Mutating a minibinder against an ABM domain-containing protein

The target is an ABM domain-containing protein from Actinomycetes: MAIQVTIDMNVKDGHFDDLRNWFIKNVPGTRDFEGNITVEIARNQDDPSRILFVEKWDSRQNFENYLAWRDKTGVIAELLEMLDGDITFRYHDFIGV

The starting minibinder, our first parent, is: NNNSSSAQSEKRKKKIKLVVKFIKTLAKTVNSEEKLKEMKLNLIKNLKKLVKNAGGDEKVIKAYEKMIEIVKKYDKVDDILKALDEFWEEFAKQ

Computed backbone of the complex, before any changes:
Amino acid sequence: MAIQVTIDMNVKDGHFDDLRNWFIKNVPGTRDFEGNITVEIARNQDDPSRILFVEKWDSRQNFENYLAWRDKTGVIAELLEMLDGDITFRYHDFIGV
Amino acid sequence: NNNSSSAQSEKRKKKIKLVVKFIKTLAKTVNSEEKLKEMKLNLIKNLKKLVKNAGGDEKVIKAYEKMIEIVKKYDKVDDILKALDEFWEEFAKQ
């Protein structure tokens, strides 16, 4: 059963353009990864420091395999340098409505 | 200057909180000893990049080095998670 993953993160002041460039470079790899269905990334209108990923995956295990892959490739350090504050991962079942 | 020092301390806390939370998220995905060994190696590489890029901020560097030490030291996910929680509780008091 497909699941939704959301990731809410905070971009450091002055780093949005760098972060957006990092997404442009790296998110195609997310969309190509086994079990990814969609990735959409949006900026909070009321607090532009907040970035929200909304992703659909075939399973939670597929997403967790993807996270392990990103750790292995070494790009996580680049991402973390452009962020600060809180990061929140949430996992959802679709409720059929 | 006092406001600047307090503001810098809060910026450090925000950064270290983020990194601790990300490490914990990765550690929670591990379901085997083989995956744990691989995660530890990759995570240490990422943390070393953060040390290199910390811009000479000694307090941030020491925090990252403590996280590297924790990741190296323990052979079980739950022990890593507990050690990171203890580290964060102590760091957040500064």
């Amino acid at each position: 059963m497909a699941i939704q993953v959301t990731i809410d993160m905070n971009v450091k002041d002055g780093h949005f353009d760098d972060l957006r460039n990092w997404f442009i470079k790296n998110v195609p790899g997310t969309r190509d990864f086994e079990g990814n269905i969609t990735v959409e990334i949006a900026r909070n209108q009321d607090d532009p420091s907040r970035i929200l990923f909304v992703e659909k995956w075939d399973s939670r295990q597929n997403f967790e395999n993807y996270l392990a892959w990103r750790d292995k490739t070494g790009v996580i350090a680049e991402l973390l340098e452009m962020l600060d504050g809180d990061i929140t991962f949430r996992y959802h079942d679709f409720i059929g409505v | 200057n006092n406001n600047s020092s307090s503001a810098q301390s809060e910026k450090r806390k925000k950064k270290i909180k983020l990194v601790v939370k990300f490490i914990k998220t990765l550690a929670k995905t591990v379901n085997s000893e083989e995956k744990l060994k691989e995660m530890k190696l990759n995570l240490i590489k990422n943390l070393k990049k953060l040390v290199k890029n910390a811009g000479g901020d000694e307090k941030v560097i020491k925090a990252y080095e403590k996280m590297i030490e924790i990741v190296k030291k323990y052979d079980k996910v739950d022990d890593i998670l507990k050690a990171l929680d203890e580290f964060w509780e102590e760091f957040a008091k500064q």

Every structure and binding effect here comes from computation, not measurement.

The first design changes Lys14 to Ala, Phe22 to Leu, Asn42 to Lys and Gln94 to Asn. In the parent, Lys14 meets target Asp84 and Gly85, Phe22 rests on target Ile76, Leu80 and Phe89, and Asn42 touches target Asp71 and Lys72. Gln94 has no lasting contact. Incorporating these mutations is predicted to reduce affinity sharply. No reliable bound structure emerges, so the cause is unclear, though shrinking Phe22 may leave a hydrophobic patch poorly covered.

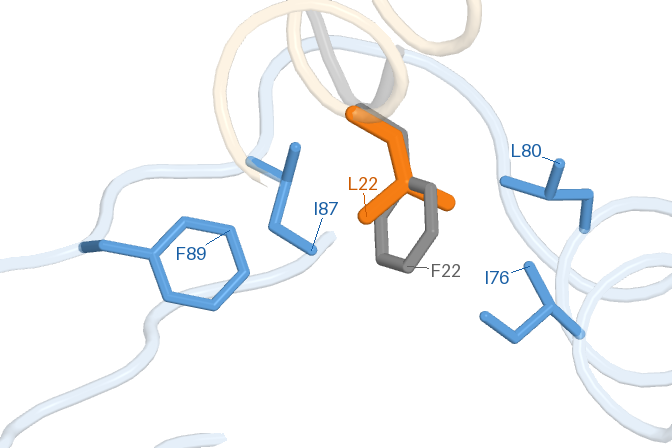
Phe22 to Leu beside target Ile76, Leu80 and Phe89, with the old side chain gray, the new one orange and target residues blue. Each close-up shows one of several predicted models, with close polar atoms joined by dashes; the text follows the consensus of the predictions, so the two can differ.

Next come Leu18 to Phe on the binder's first helix and Leu50 to Phe on its second. Leu18 lies against target Leu80, Leu83, Asp84 and Ile87, and Leu50 against target Ala77, Leu80 and Glu81. Introducing the pair greatly decreases predicted affinity. The binder cannot be placed with confidence, perhaps because two rings crowd the space around target Leu80.

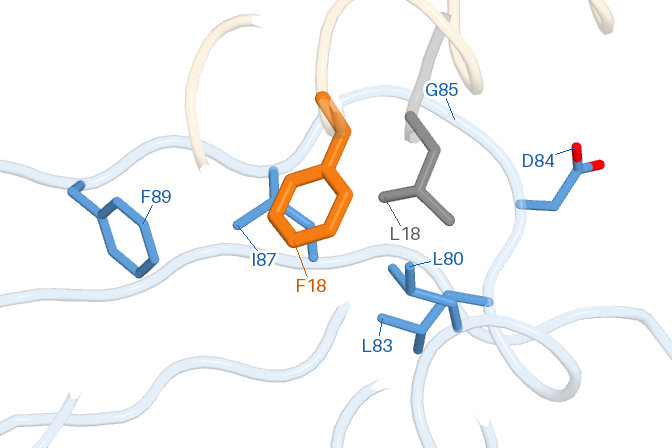
Leu18 to Phe beside target Leu80, Leu83 and Ile87.

The third design combines Lys15 to Arg, Lys17 to Ala, Glu38 to Tyr and Asn46 to Ser. Lys15 hydrogen-bonds to the target backbone at Leu80 and Leu83, and Asn46 to target Asp71 and Ala77. Lys17 and Glu38 only graze the target. Swapped into the parent, these mutations severely impair modelled binding. Both sets of hydrogen bonds disappear, a plausible cause, and Arg15 keeps a positive charge near the target's positive Lys12.

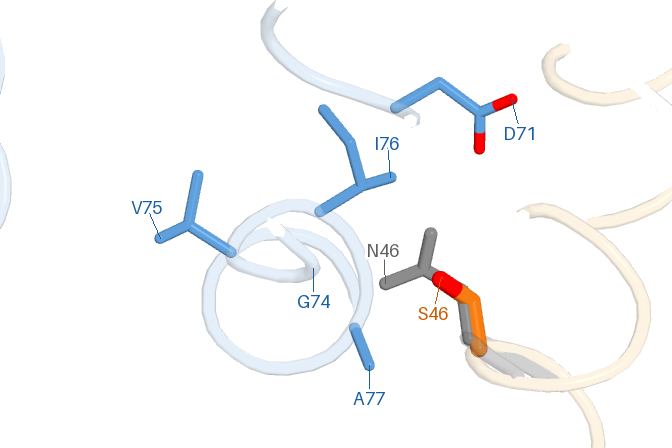
Asn46 to Ser beside target Asp71, Gly74 and Ala77.

Another design makes Thr29 to Val, Asn42 to Arg, Asn46 to Thr and Asn53 to Asp. Thr29 touches target Glu64, Asn42 and Asn46 share target Asp71, and Asn53 brushes target Glu81. All told, this variant is expected to bind far more weakly. Arg42 gains a salt bridge to Asp71, but Thr46 makes no hydrogen bonds here and Asp53 sets a negative charge beside Glu81. Those costs may outweigh the gain.

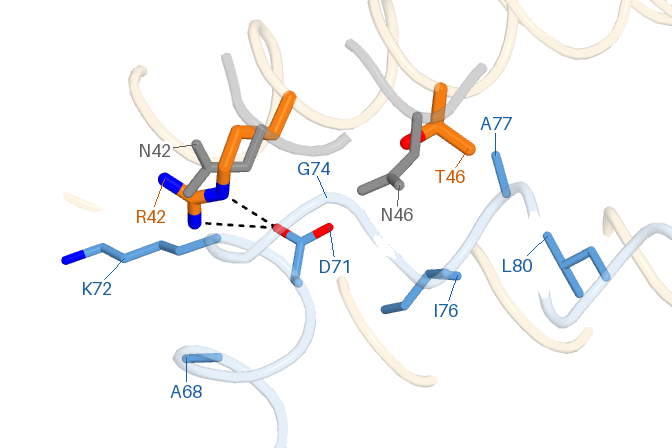
Asn46 to Thr and Asn42 to Arg beside target Asp71, Lys72 and Ala77.

Glu38 to Asp is then paired with Leu50 to Phe. Glu38 just reaches target Lys72, while Leu50 covers target Ala77, Leu80 and Glu81. The variant's predicted engagement with the target fades. Phe50 keeps the same neighbors, but the binder's Asn46 and Lys49 each lose a hydrogen bond to the target backbone, and Phe22 leaves target Phe89. The larger ring may nudge the helices out of position.

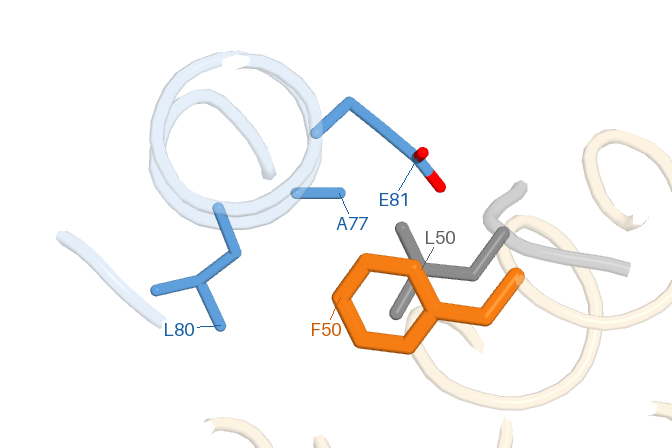
Leu50 to Phe beside target Ala77, Leu80 and Glu81.

The next mutation is Lys21 to Leu, on the first helix. The lysine forms a salt bridge with target Asp86 and a hydrogen bond to the backbone of target Ile87. Incorporating leucine is predicted to boost affinity, and this design becomes the parent. Leu21 still lies against both residues, while the binder's Lys17 takes over the salt bridge. The binder thus seems to gain a nonpolar contact without giving up charge pairing.

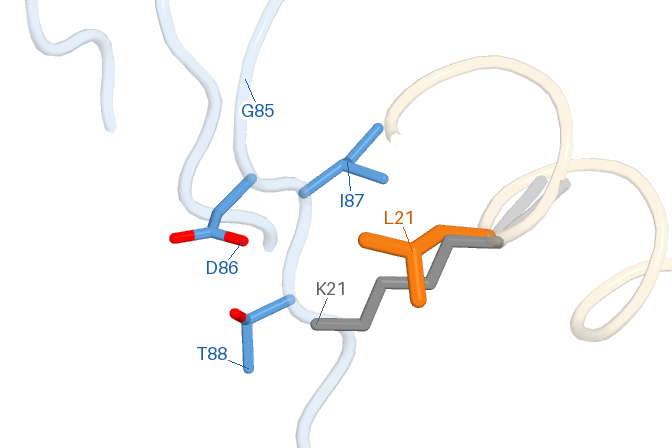
Lys21 to Leu beside target Asp86 and Ile87.

Lys17 to Asn and Leu21 to Trp now alter that salt bridge and the contact with target Asp86 and Ile87. Introducing them decreases computed affinity steeply. Trp21 reaches target Phe89 and hydrogen-bonds to the Ile87 backbone, but Asn17 hardly meets Asp86, and the binder's Lys14 loses its backbone hydrogen bond to target Gly85. Either the missing charge or the added bulk could be responsible.

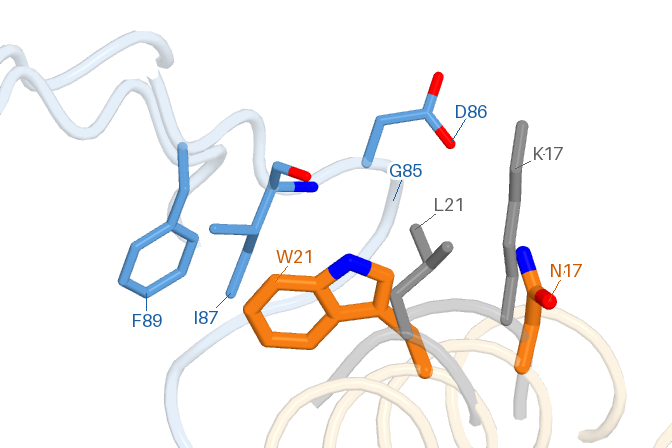
Leu21 to Trp and Lys17 to Asn beside target Asp86, Ile87 and Phe89.

The following design makes Lys15 to Glu and Thr25 to Asn. Lys15 sits near target Lys12, and Thr25 leans on target Phe89. Swapped into the parent, the pair boosts predicted binding, and both mutations are carried forward. Glu15 forms a salt bridge with Lys12, Asn25 stays on Phe89, and hydrogen bonds appear elsewhere to target Gln61 and Asp71. Turning repulsion into attraction is a plausible reason, although neither mutation is tested alone.

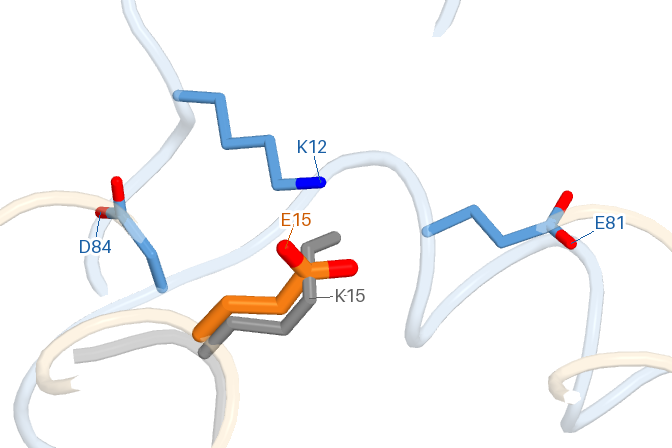
Lys15 to Glu beside target Lys12, Glu81 and Asp84.

Phe22 to Tyr adds a hydroxyl to the ring that sits on target Ile76, Leu80 and Phe89. All told, the variant is predicted to bind about as well, and the parent stays. Tyr22 hydrogen-bonds to target Asp71 but leaves Phe89, and the binder's Asn46 loses its hold on target Ala77. Gains and losses appear to cancel.

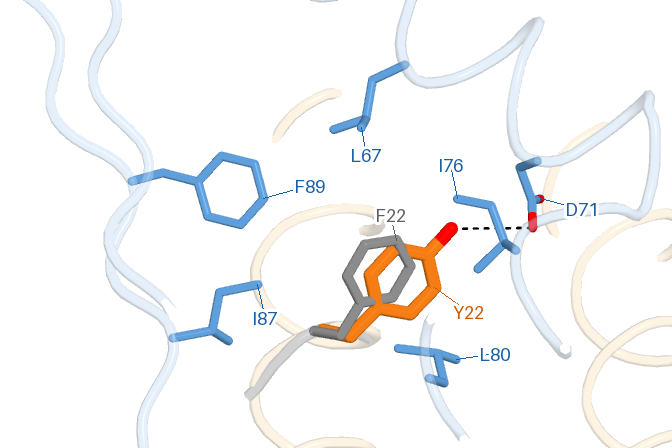
Phe22 to Tyr beside target Asp71, Ile76, Leu80 and Phe89.

Phe22 to Ile replaces the same ring, on the same hydrophobic patch, with a branched side chain. Modelled engagement with the target falls sharply. Ile22 touches target Leu80, Ile87 and Phe89 but misses Ile76, and the binder's Leu18 loses a backbone hydrogen bond to target Gly85. Since tyrosine is tolerated, this position probably needs the reach of an aromatic ring.

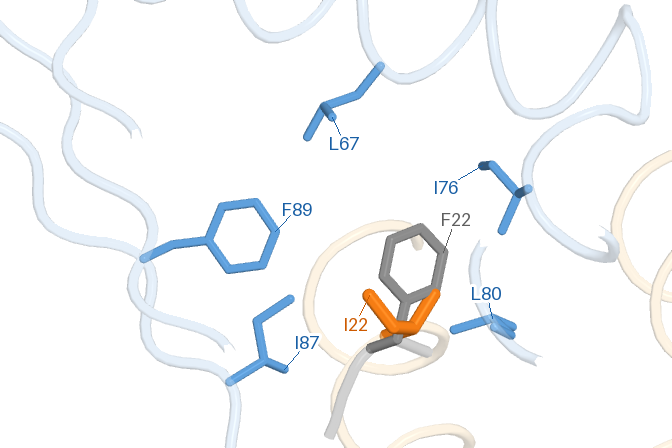
Phe22 to Ile beside target Ile76, Leu80, Ile87 and Phe89.

The next design combines Leu18 to Val, Phe22 to Tyr, Leu26 to Tyr and Asn46 to Thr. Leu18 and Phe22 share target Leu80, Leu26 touches target Leu67 and Asp71, and Asn46 hydrogen-bonds to target Asp71 and Ala77. Incorporating all four is predicted to raise affinity, making this the new parent.

Tyr22 and Thr46 both hydrogen-bond to Asp71, and Tyr26 extends to target Ala68. The smaller Val18 gives up Leu80, which the binder's Val19 now touches. Tyr22 was neutral alone and Thr46 appeared in a much poorer design, so their value may depend on their neighbors. No single mutation can take the credit.

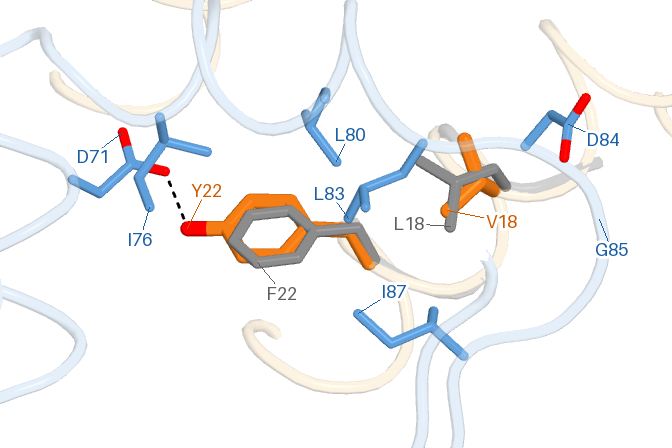
Leu18 to Val and Phe22 to Tyr beside target Asp71, Leu80, Leu83 and Ile87.

Asn25 to Ile and Leu50 to Lys come next. Asn25 touches target Phe89, and Leu50 rests on target Ala77, Leu80 and Glu81. Introducing these mutations greatly lowers expected affinity. There is no trustworthy complex to inspect, but placing a charge against nonpolar Ala77 and Leu80 could be costly, even with Glu81 nearby.

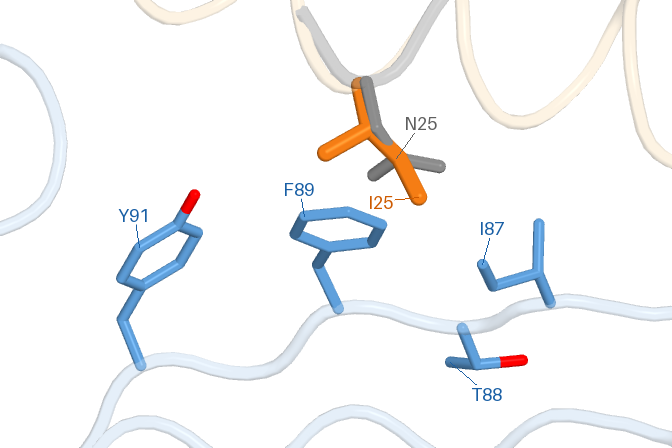
Asn25 to Ile, laid onto the parent's pose, beside target Ile87, Phe89 and Tyr91.

Another design makes Tyr22 to Val, Asn25 to Trp, Thr46 to Met and Leu50 to Met. Tyr22 and Thr46 hydrogen-bond to target Asp71, while Asn25 and Leu50 touch target Phe89 and Leu80, respectively. Swapped into the parent, the set badly impairs predicted binding. The binder's placement becomes uncertain. Losing the ring at position 22 and both hydroxyls facing Asp71 is one possible cause.

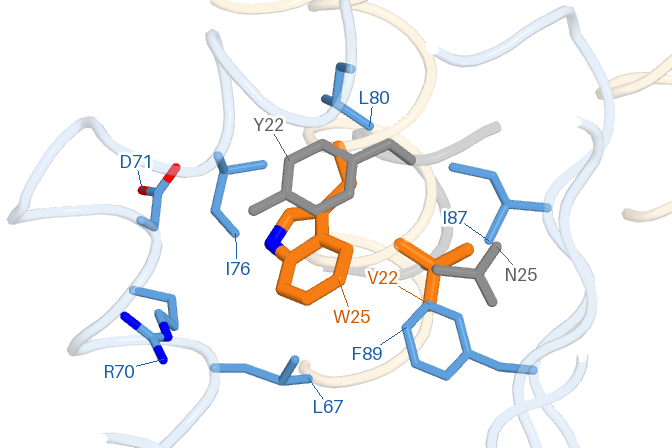
Tyr22 to Val and Asn25 to Trp beside target Asp71, Ile76, Leu80 and Phe89.

On the second helix, Leu43 to Lys is paired with Lys49 to Ser. Leu43 skims target Asp71, while Lys49 touches target Ala77 and hydrogen-bonds to the backbone of target Gly74. All told, the variant is computed to bind much more weakly. Lys43 forms a salt bridge with Asp71, but the binder's Tyr22 and Tyr26 no longer press against that aspartate, and Ser49 loses the Gly74 bond. The new charge pair apparently cannot repay these losses.

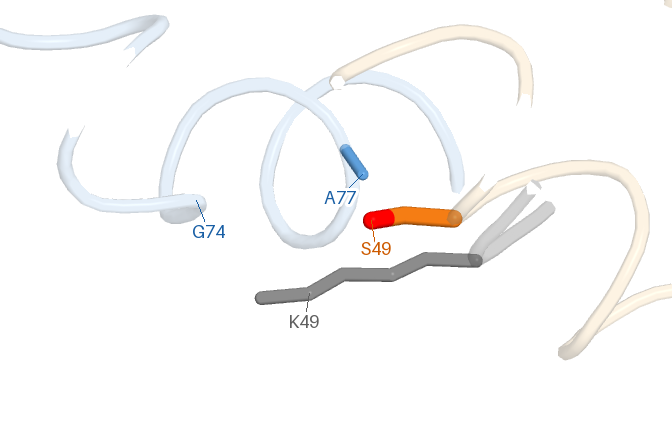
Lys49 to Ser beside target Gly74 and Ala77.

Val19 to Ser and Asn42 to Ser change one residue on each helix. Val19 touches target Leu80, while Asn42 lies against target Asp71 and Lys72 and hydrogen-bonds to the backbone of target Ala68. Predicted engagement drops steeply. No dependable pose shows why, though serine may be too polar at position 19 or too short at 42.

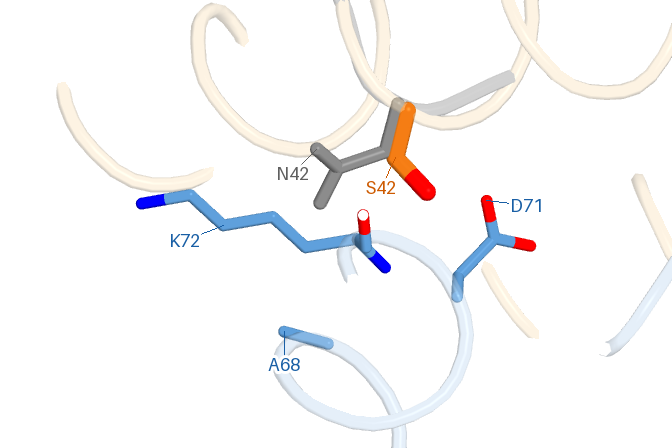
Asn42 to Ser, laid onto the parent's pose, beside target Ala68, Asp71 and Lys72.

Asn25 to Tyr enlarges the side chain facing target Phe89. Incorporating it is predicted to leave affinity about the same, so the parent is kept. Tyr25 adds a contact with target Thr88 and a hydrogen bond to the Phe89 backbone. However, the binder's Tyr26 leaves target Leu67 and its Lys45 loses a hydrogen bond to target Lys72, which suggests an even trade.

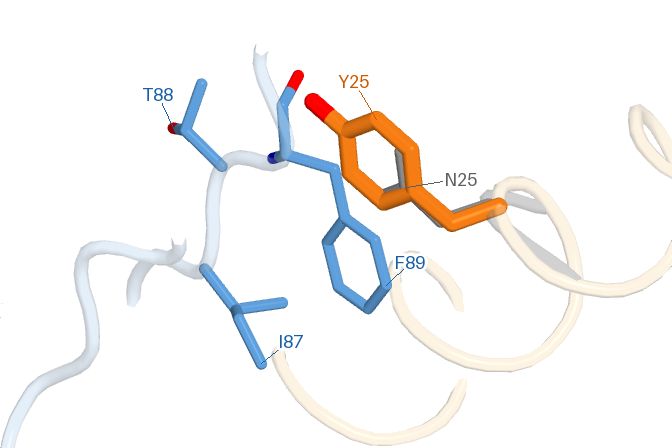
Asn25 to Tyr beside target Ile87, Thr88 and Phe89.

The best design overall is the eleventh, carrying Lys15 to Glu, Leu18 to Val, Lys21 to Leu, Phe22 to Tyr, Thr25 to Asn, Leu26 to Tyr and Asn46 to Thr. It is predicted to bind far better than the start, with a confidently modelled interface.

Its sequence is: NNNSSSAQSEKRKKEIKVVVLYIKNYAKTVNSEEKLKEMKLNLIKTLKKLVKNAGGDEKVIKAYEKMIEIVKKYDKVDDILKALDEFWEEFAKQ

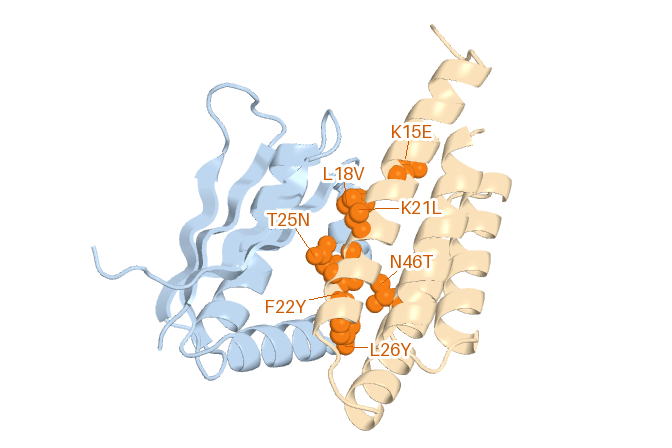
The final complex, with the target pale blue, the binder pale orange and side chains that differ from the start as orange spheres.

Against this target, the predictions favor two helices that cover the hydrophobic patch around its Ile76, Leu80, Leu83 and Ile87. On the binder, that means an aromatic ring at position 22, aliphatic side chains at 18, 19, 21 and 50, and room for tyrosine at 26. Position 25 accepts asparagine or tyrosine about equally.

Around that core, they favor matched polar groups: Glu15 opposite target Lys12, Lys17 opposite target Asp86, and the hydroxyls of Tyr22 and Thr46 directed at target Asp71. The binder's Asn42, Lys45 and Lys49 hydrogen-bond to the target backbone, while its own backbone at 14 and 18 pairs with target Gly85.

The clearest thing to avoid is losing the ring at 22. With less certainty, because the mutations came in groups, the predictions also disfavor phenylalanine or lysine at 50, tryptophan at 21, serine at 19, 42, 46 or 49, and like charges near target Lys12 or Glu81. An added salt bridge or hydrogen bond is no guarantee of better predicted binding when existing contacts are lost along the way.